# Reviewing a nanobody against mitochondrial 5-demethoxyubiquinone hydroxylase

The target is mitochondrial 5-demethoxyubiquinone hydroxylase from Basidiomycota.

Target sequence: MIARAKARLLLGARLPVFGRQARTQGKGVTSLASSAYSADDTAPSVEINSASTTAASTPKLGTASTPYLSAHDRLLLSQMLRVDHAGEVAANTIYEAQADVFRRLGDFQTEQLMLEMWVTEKKHLRVVTDILRQHRVTPSKLLPVWSAAGSLLGGVTALLGKEAAMACTEAVETVIGEHYDDQLDHLSSLVDQNDAGSRDTGFPHEGVDPSLPLLSSVIKEFRDDELEHLDTAVEHDAQQAPAHALLSAVVGWGCRAAIQVAGRY

Starting nanobody, numbered sequentially along the chain: EVQLVESGGGLVQPGGSLRLSCAASGFTLSVYDMSWVRQAPGKGLEWVSYIYANSSETNYADSVKGRFTISRDNSKNTLYLQMNSLRAEDTASYYCARIRIFTRTADVWGQGTLVTVSS

Here is the predicted structure of the unmutated complex.
């Protein structure tokens, strides 16, 4: 509470340079959280993050949705997931367009970099699509717009050069990563409310939605992947792009506006 | 309700040692970068130390390197600052802060704990 005023005083404060370069974390491990969700409404097998729920217990089978959330909280969750899906559609089209441009220009080194980052976003899109189905969330009505915007942004920034493409990645990943961090706070709140509601039923563990901690783990995995892409963009001279401040502001504002629209439509 | 609560401050003689604690609630401490920041009387905020998410990698301001150690215990959801060889200029209110890594801003602060180094 008092901390909010002091948090604003740290804007522009010198924080240490973050030593997260060359992190190879989680490529094998991240598939465990993702594979806990299935495309069907069948019970998933769950061995997420090896964090023990108890020493000998298995997670509760058959809960791919949130039967114990209030209607209000389920609506908020649906809006979150719709935004995530739209964002991953756009991310896929950005990298696809960037890779295509660099291939046509004969810059195969940069093409390969785009293809490597795109592999991660393909996984994200597949996983979030399955999550939408399991939670019965309708995708954004504006998916063709998000697709077209992504292809345009990716194509134009790649035509402006490697540094502009990396600056695009930096700006997008900053906004999306912040968005995932906000979602983790919201999910933590939902988990806490869900646990409190369970005690009110008079039956231990009844009314708990095990899909909420699972979803939180998946969103953390996506957030950590976006941080890796951000670090890659900075390492490949994103901040040397011509008019970097303007490009970052335009792309960042555009992404924030798109997030607001995608949640509603 | 995201909260940070510092404790362990007090009066200590120069050359002494003190260990500050910061209990986190409403979020998982290991997911975020965390920092200690201090404010001397009548002065601005100065970062002291930093610990990275999902890692034991740390960083320190030059003024405290070799004397202060940041750590965390994820099982207790608690951040620590071990302060050794304390000096009068270390007198300040010490805050722990949660860091939004994508924007490099602190979004949650504790209320602070006062450390006074005086003979």
């Amino acid at each position: 509470m008092i901390a909010r005023a002091k948090a604003r005083l740290l804007l522009g404060a010198r924080l240490p340079v973050f030593g997260r370069q060359a992190r190879t974390q989680g490529k094998g491990v991240t598939s465990l959280a993702s594979s806990a969700y299935s495309a069907d409404d069948t019970a998933p097998s769950v061995e997420i993050n090896s964090a023990s729920t108890t020493a000998a217990s298995t997670p509760k089978l058959g809960t791919a949705s949130t039967p114990y959330l209030s209607a209000h909280d389920r609506l908020l969750l649906s809006q979150m997931l719709r935004v995530d899906h739209a964002g991953e559609v756009a991310a896929n089209t950005i990298y696809e367009a960037q890779a295509d441009v660099f291939r046509r220009l004969g810059d195969f080194q940069t093409e390969q970099l785009m293809l490597e980052m795109w592999v991660t976003e393909k996984k994200h899109l597949r996983v979030v699509t399955d999550i939408l189905r399991q939670h019965r969330v309708t995708p954004s009505k504006l998916l063709p717009v998000w697709s077209a915007a992504g292809s345009l942004l990716g194509g134009v920034t790649a035509l402006l050069g490697k540094e502009a493409a990396m600056a695009c990645t930096e700006a997008v990943e900053t906004v999306i990563g912040e968005h995932y961090d906000d979602q983790l706070d919201h999910l933590s709140s939902l988990v806490d409310q869900n646990d409190a509601g369970s005690r009110d039923t008079g039956f231990p563990h009844e009314g708990v939605d095990p899909s909420l901690p699972l979803l939180s783990s998946v969103i953390k995995e996506f957030r950590d992947d976006e941080l890796e892409h951000l670090d890659t963009a900075v390492e490949h001279d994103a901040q040397q792009a011509p008019a970097h401040a303007l490009l970052s502001a335009v792309v960042g504002w555009g992404c924030r506006a798109a997030i607001q629209v995608a949640g509603r439509y | 309700e995201v909260q940070l609560v510092e404790s362990g401050g007090g009066l200590v003689q120069p050359g002494g040692s003190l260990r500050l604690s910061c209990a986190a609630s409403g979020f998982t401490l290991s997911v975020y970068d965390m920092s200690w920041v201090r404010q001397a009387p009548g002065k601005g905020l100065e970062w002291v130390s930093y610990i990275y998410a999902n890692s034991s990698e740390t960083n320190y301001a030059d003024s405290v390197k070799g004397r202060f150690t940041i750590s965390r215990d994820n099982s207790k959801n608690t951040l620590y600052l071990q302060m050794n060889s304390l000096r009068a200029e270390d007198t300040a209110s010490y805050y722990c802060a949660r860091i939004r890594i994508f924007t490099r801003t602190a979004d949650v602060w504790g209320q602070g704990t006062l450390v006074t180094v005086s003979s």

All structures and binding outcomes described here are computed predictions, not measurements.

## Trial 1: Tyr52 to Thr and Arg100 to Lys

The binder is altered by Tyr52 to Thr in CDR2 and Arg100 to Lys in CDR3. The starting design, which is the first incumbent, has no reliable placement on the target, so neither old residue has known partners.

The predicted grip is loosened, and the incumbent stays. The variant cannot be placed reliably either, leaving no contacts to explain the loss.

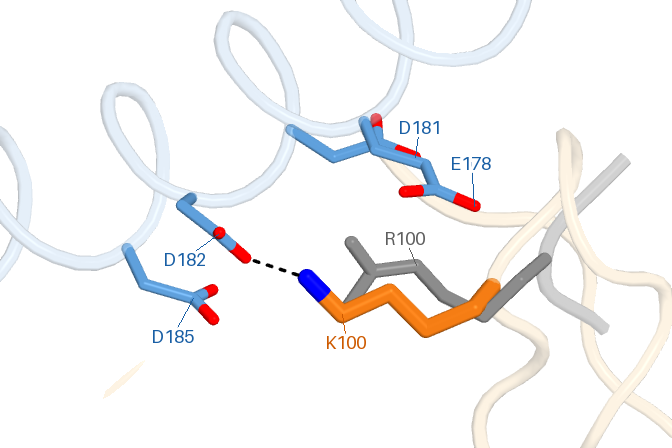
Arg100 to Lys is shown with the old side chain in gray, the new one in orange, and target residues Glu178, Asp181, Asp182 and Asp185 in blue. Throughout, dashed lines are the polar contacts of just the one model drawn; the text follows the consensus of the predictions, so the two can differ.

## Trial 2: Tyr32 to Phe

Tyr32 lies in the binder's CDR1, with no contacts that can yet be assigned. Replacing it with Phe removes the hydroxyl and keeps the ring. This yields a tighter predicted binder, which becomes the incumbent.

The complex now has a credible arrangement, with Phe32 resting against the target's Asp181. Losing the hydroxyl may make the ring easier to bury, though there is no dependable earlier structure for comparison.

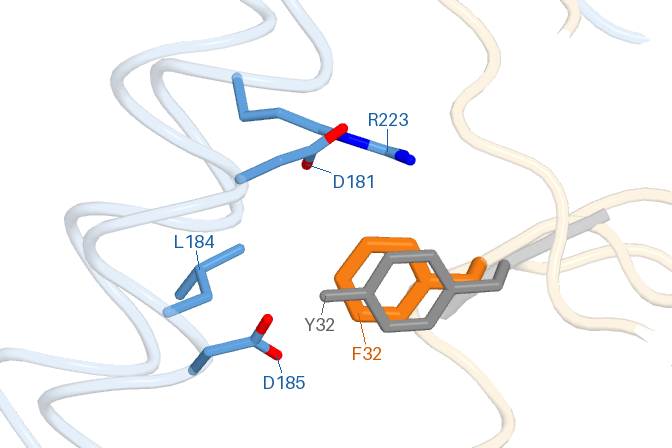
Tyr32 to Phe is shown with target residues Asp181, Leu184, Asp185 and Arg223.

## Trial 3: Ile101 to Glu and Thr105 to Trp

In CDR3, Ile101, which lies against the target's Leu227, becomes Glu, and Thr105, which meets the target's Arg8, becomes Trp. It seems from the prediction that this variant binds far less strongly than the incumbent, and it is dropped.

The binder no longer has a well-defined placement. A carboxylate is probably a poor neighbor for a hydrophobic leucine, and the bulky indole may crowd the interface. Either could account for the loss.

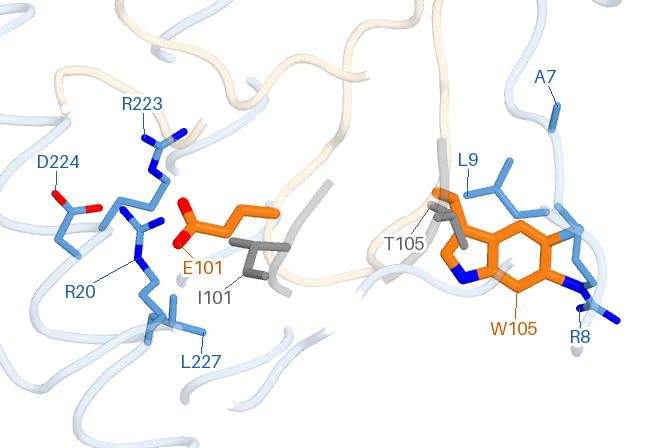
Ile101 to Glu and Thr105 to Trp are shown with target residues including Arg8, Arg20, Arg223 and Leu227.

## Trial 4: Asp33 to Tyr and Phe102 to Trp

The binder is altered by Asp33 to Tyr in CDR1 and Phe102 to Trp in CDR3. Asp33 has no consistent partner, whereas Phe102 nestles among the target's helical residues Glu173, Thr174, Gly177, Glu178, Asp181, Arg223, Glu226, Leu227 and Leu230. The modelled grip is greatly loosened, and neither substitution is kept.

No trustworthy complex emerges. A plausible reading is that the pocket fits a phenyl ring but not the larger indole, although Tyr33 may share the blame.

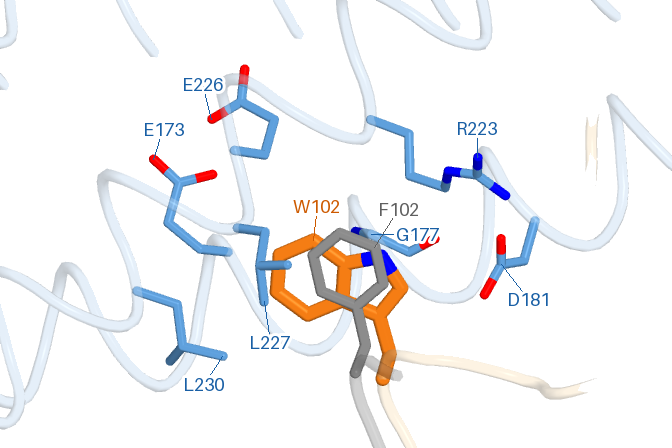
Phe102 to Trp is shown with target residues including Gly177, Arg223, Leu227 and Leu230.

## Trial 5: Val31 to Pro, Arg100 to Pro and Arg104 to Asn

The binder's Val31, in CDR1, touches the target's Leu184 and hydrogen-bonds through its backbone to the target's Arg223. In CDR3, Arg100 forms salt bridges with the target's Glu178 and Asp182, also packing against Glu178 and hydrogen-bonding to its backbone. The binder's Arg104 shares a backbone hydrogen bond with the target's Gly12. Putting Pro at 31 and 100 and Asn at 104 yields a much looser predicted binder, so the incumbent stands.

The variant's position is too uncertain to give contacts. Proline removes a backbone hydrogen-bond donor, restricts loop shape and, at 100, erases a well-paired charge. These are likely costs, but the trial cannot separate them.

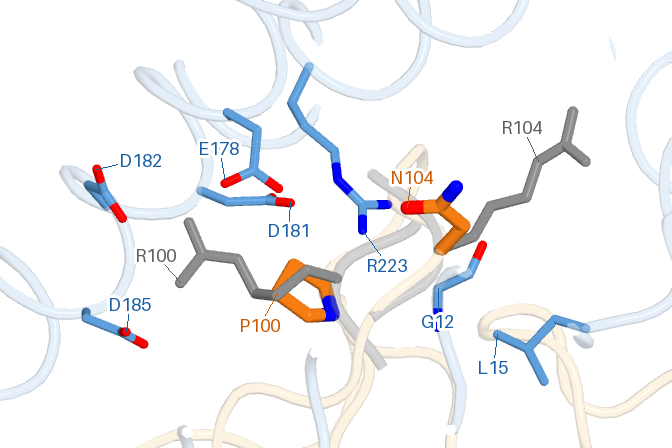
Arg104 to Asn and Arg100 to Pro, laid onto the earlier design's pose, are shown with target residues including Gly12, Glu178 and Asp182.

## Trial 6: Thr105 to Ser

The binder's Thr105, which leans on the target's Arg8, loses a methyl group to become Ser. The variant is predicted to bind about as strongly as the incumbent, and Thr is retained.

Ser105 only grazes the target's Leu15. In the framework, Trp47 gains contact with the target's Phe18, while Trp109 loses its packing and hydrogen bond with the target's Ala3. These changes may offset each other, or simply matter little.

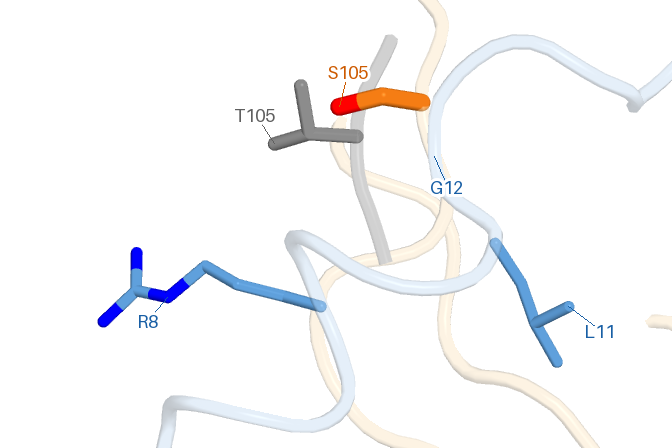
Thr105 to Ser is shown with target residues Arg8, Leu11 and Gly12.

## Trial 7: Tyr52 to His, Arg104 to Ser and Asp107 to Ser

The binder takes His in place of Tyr52, which rests on the target's Phe18. It also takes Ser in place of CDR3's Arg104 and Asp107, whose backbones hydrogen-bond to the target's Gly12 and Arg4 respectively. Its computed grip is thereby loosened, and the variant is set aside.

No dependable binding arrangement remains. Serine could make the same backbone bonds, so the loss may reflect altered loop shape or the smaller, more polar ring at 52.

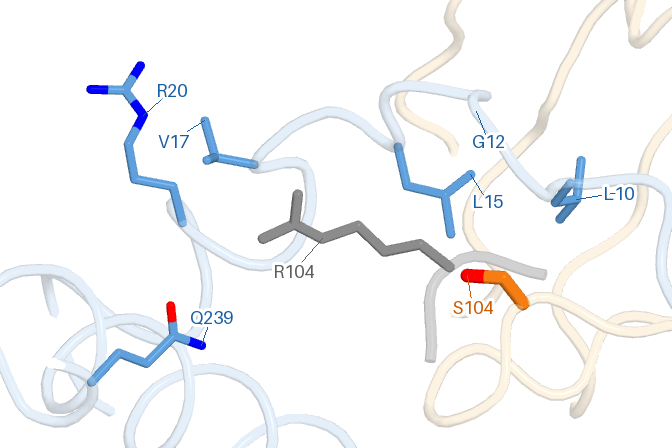
Arg104 to Ser is shown with target residues including Gly12, Leu15 and Arg20.

## Trial 8: Glu57 to Phe, Arg100 to Ala and Ala106 to Met

Glu57 in CDR2 contacts the target's Ala22. In CDR3, Arg100 pairs with the target's Glu178 and Asp182, and Ala106 sits against its Leu11. Changing these binder residues to Phe, Ala and Met respectively yields a far looser binder in the prediction, and none is carried forward.

The variant cannot be positioned with confidence. As in trial 5, losing the Arg100 salt bridges is a reasonable suspect, though the two larger side chains could also interfere.

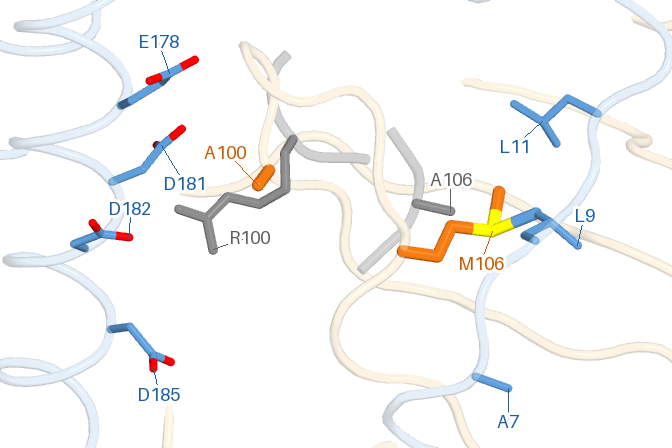
Ala106 to Met and Arg100 to Ala are shown with target residues including Leu11, Glu178 and Asp182.

## Trial 9: Ile101 to Ala and Arg104 to Leu

The binder's Ile101, beside the target's Leu227, shrinks to Ala. Its Arg104, linked backbone to backbone with the target's Gly12, becomes Leu. It seems from the model that this variant binds more strongly than the incumbent, which it replaces.

Ala101 still reaches the target's Leu227 and adds a backbone hydrogen bond to its Arg20. Leu104 gives up the Gly12 bond and just brushes the target's Arg8, Leu11 and Leu15. Elsewhere in the binder, Arg100 gains a salt bridge to the target's Asp181, while Phe102 and Trp109 lose their respective contacts with the target's Glu178 and Ala3.

A smaller residue at 101 may let the loop settle better, and a neutral one at 104 may ease repulsion from the target's arginines. The gain belongs to the pair.

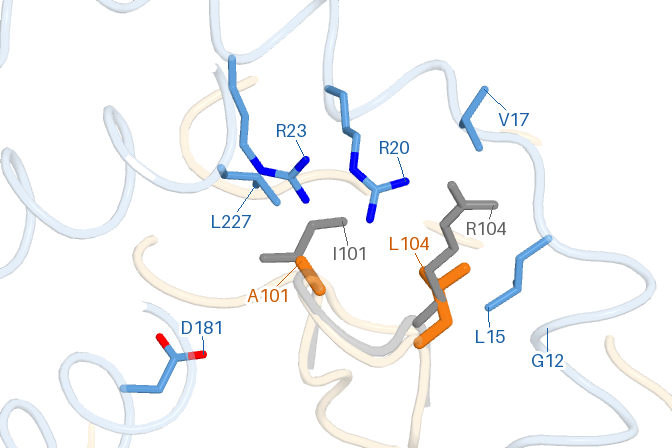
Arg104 to Leu and Ile101 to Ala are shown with target residues including Gly12, Leu15, Arg20 and Leu227.

## Trial 10: Leu104 to Glu and Thr105 to Asp

The binder receives Glu in place of the lightly engaged Leu104, and Asp in place of Thr105, which now lies against the target's Arg4 and Arg8. Its predicted grip is loosened, so the incumbent remains.

Glu104 forms a salt bridge with the target's Arg20, but Asp105 scarcely reaches the target's Arg8. The binder's Arg100 also loses its packing and salt bridge with the target's Glu178. The added acids may disturb how CDR3 meets the acidic helix, costing more than the new ion pair returns.

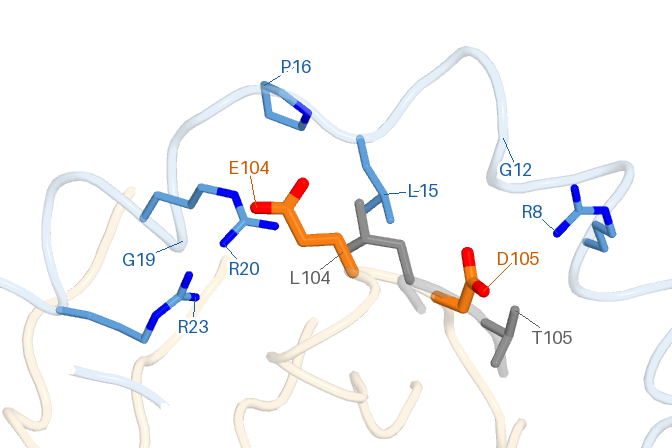
Leu104 to Glu and Thr105 to Asp are shown with target residues including Arg8, Leu15 and Arg20.

## Trial 11: Phe27 to Ser and Ser55 to Trp

Phe27 in CDR1 skims the target's Asp185 and Ser188, while Ser55 in CDR2 has no lasting contact. Substituting Ser at 27 and Trp at 55 yields a binder predicted to be equivalent to the incumbent, which is kept.

Ser27 retains the same faint contacts, and Trp55 lies along the target from Ala22 to Gly26. The binder shifts, losing Glu57's contact with the target's Ala22 and Thr103's hydrogen bond to the target's Glu178. Those losses may cancel the added packing.

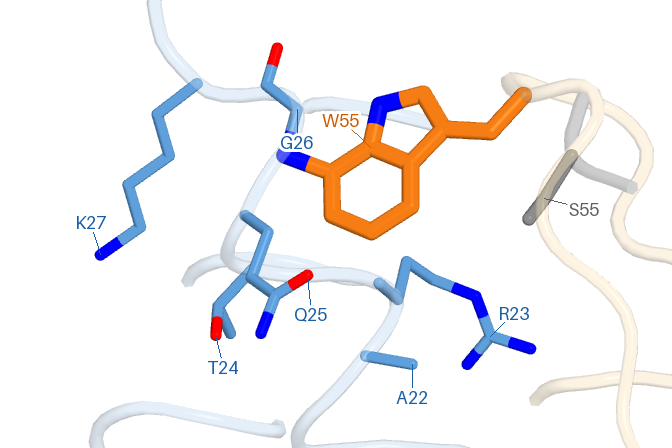
Ser55 to Trp is shown with target residues Ala22 through Lys27.

## Trial 12: Ser30 to Asn

Ser30, a CDR1 residue without a regular partner on the target, becomes Asn. The variant is expected to bind about as strongly as the incumbent and is not adopted.

Asn30 finds no partner either, which probably explains why this polar exchange matters little. Framework Leu45 loses contact with the target's Leu10 at no evident cost.

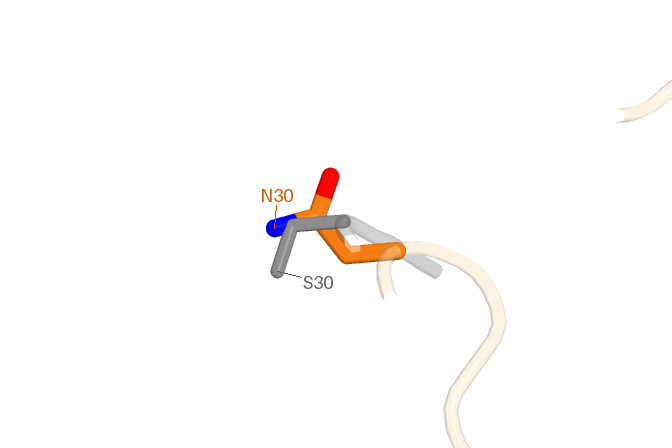
Ser30 to Asn is shown with no target residue near enough to draw.

## Trial 13: Leu104 to Gly and Thr105 to Arg

The binder is altered by Leu104 to Gly and Thr105 to Arg. The leucine lightly touches the target's Arg8, Leu11 and Leu15, and the threonine meets its Arg4 and Arg8. The modelled grip stays about as it was, and the incumbent holds.

Gly104 grazes the target's Leu15, and Arg105 has no stable contact. Neither old side chain appears essential, which suggests that leucine packing is not what drives the gain in trial 9.

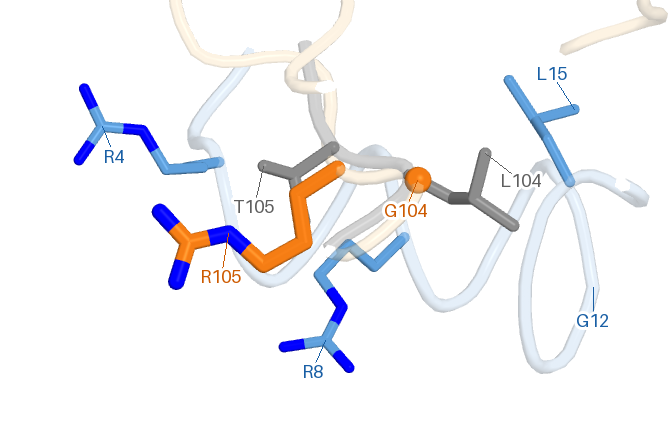
Leu104 to Gly and Thr105 to Arg are shown with target residues Arg4, Arg8, Gly12 and Leu15.

## Trial 14: Val31 to Ala

The binder's Val31 now rests against the target's Lys220, with a backbone hydrogen bond to the target's Arg223. Trimming it to Ala yields a looser predicted binder, and the incumbent is unchanged.

Ala31 preserves both interactions, and framework Val37 gains contact with the target's Leu10. The contacts do not explain the loss, although alanine may bury less surface in this loop setting.

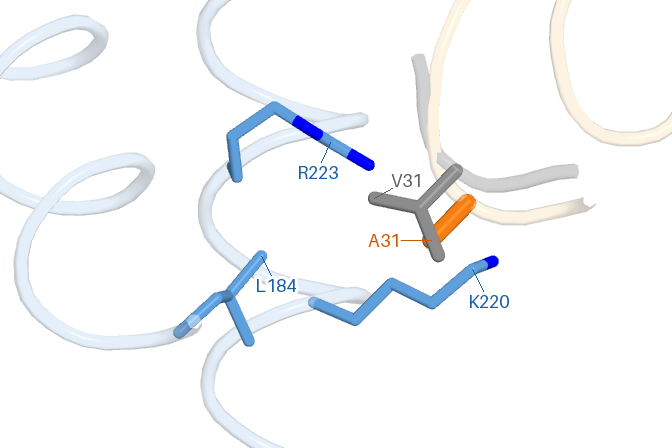
Val31 to Ala is shown with target residues Leu184, Lys220 and Arg223.

## Trial 15: Leu29 to Phe, Ser30 to Asn and Val31 to Ala

In CDR1, Leu29 becomes Phe, Ser30 becomes Asn and Val31 becomes Ala. Of the old residues, only Val31 consistently engages the target, at Lys220 and Arg223. It seems from the prediction that this variant binds more strongly than the incumbent, and all three substitutions are kept.

Phe29 has no persistent target contact. Asn30 now joins Ala31 against the target's Lys220, and the backbone bond to the target's Arg223 survives. The binder shifts, giving up Leu45's contact with target Leu10, Glu57's with target Ala22, and Arg100's salt bridge to target Asp181.

On the same incumbent, Asn30 alone is neutral and Ala31 alone is unfavorable. Phe29 may therefore reshape the loop to suit its neighbors, but it is never tested alone.

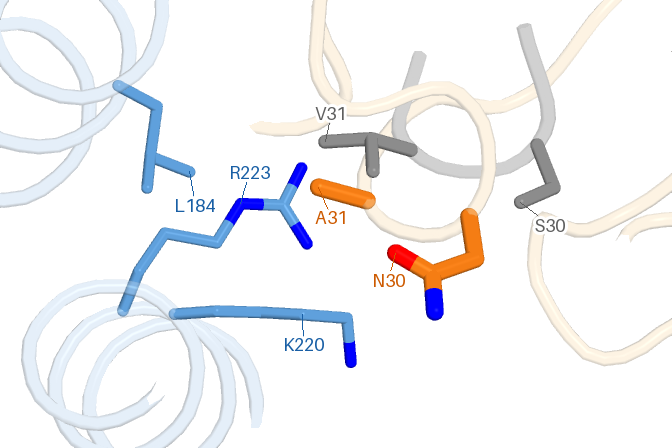
Val31 to Ala and Ser30 to Asn are shown with target residues Leu184, Lys220 and Arg223.

## The resulting design

The best design combines Leu29 to Phe, Ser30 to Asn, Val31 to Ala, Tyr32 to Phe, Ile101 to Ala and Arg104 to Leu. It is predicted to bind far more strongly than the start, through a confidently modelled interface.

Final sequence: EVQLVESGGGLVQPGGSLRLSCAASGFTFNAFDMSWVRQAPGKGLEWVSYIYANSSETNYADSVKGRFTISRDNSKNTLYLQMNSLRAEDTASYYCARIRAFTLTADVWGQGTLVTVSS

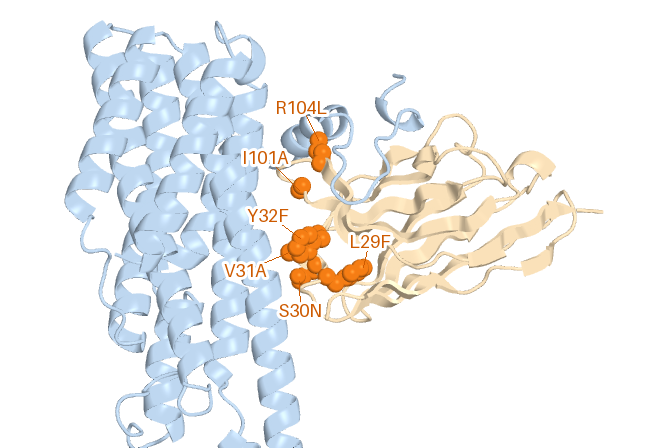
The whole final complex is shown with the target in pale blue, the binder in pale orange, and side chains that differ from the start as orange spheres.

## What this target wants from a binder

The predictions favor a CDR3 that brings an aromatic anchor and positive charge to the target's helices. The binder's Phe102 occupies the pocket around the target's Gly177, Arg223, Leu227 and Leu230. Binder Arg100 pairs with target Glu178 and Asp182, binder Arg98 pairs with target Asp185, and binder Thr103 hydrogen-bonds to target Glu178. Small, nonpolar Ala at 101 is favored together with Leu at 104, and the backbones of 101 and 102 hydrogen-bond to the target's Arg20.

In CDR1, the predictions favor Phe32 against the target's Asp181, and Phe29, Asn30 and Ala31 as a set, the latter two meeting the target's Lys220. The binder's Asp33 and Tyr52 engage the target's Arg23. Its Leu45, Trp47, Tyr50, Ile99 and Trp109 offer a hydrophobic surface to the target's leucine-rich loop from Ala7 to Leu15, though no trial varies these five.

The predictions argue against replacing the binder's Arg100 or Tyr52, enlarging Phe102, putting proline at 31, or adding acids at 101, 104 and 105, with the caveat that each warning comes from combined substitutions. They also disfavor Ala31 on its own. A new salt bridge or a broader patch of packing brings no predicted gain in the trials where CDR3 also loses a polar bond to the target's Glu178.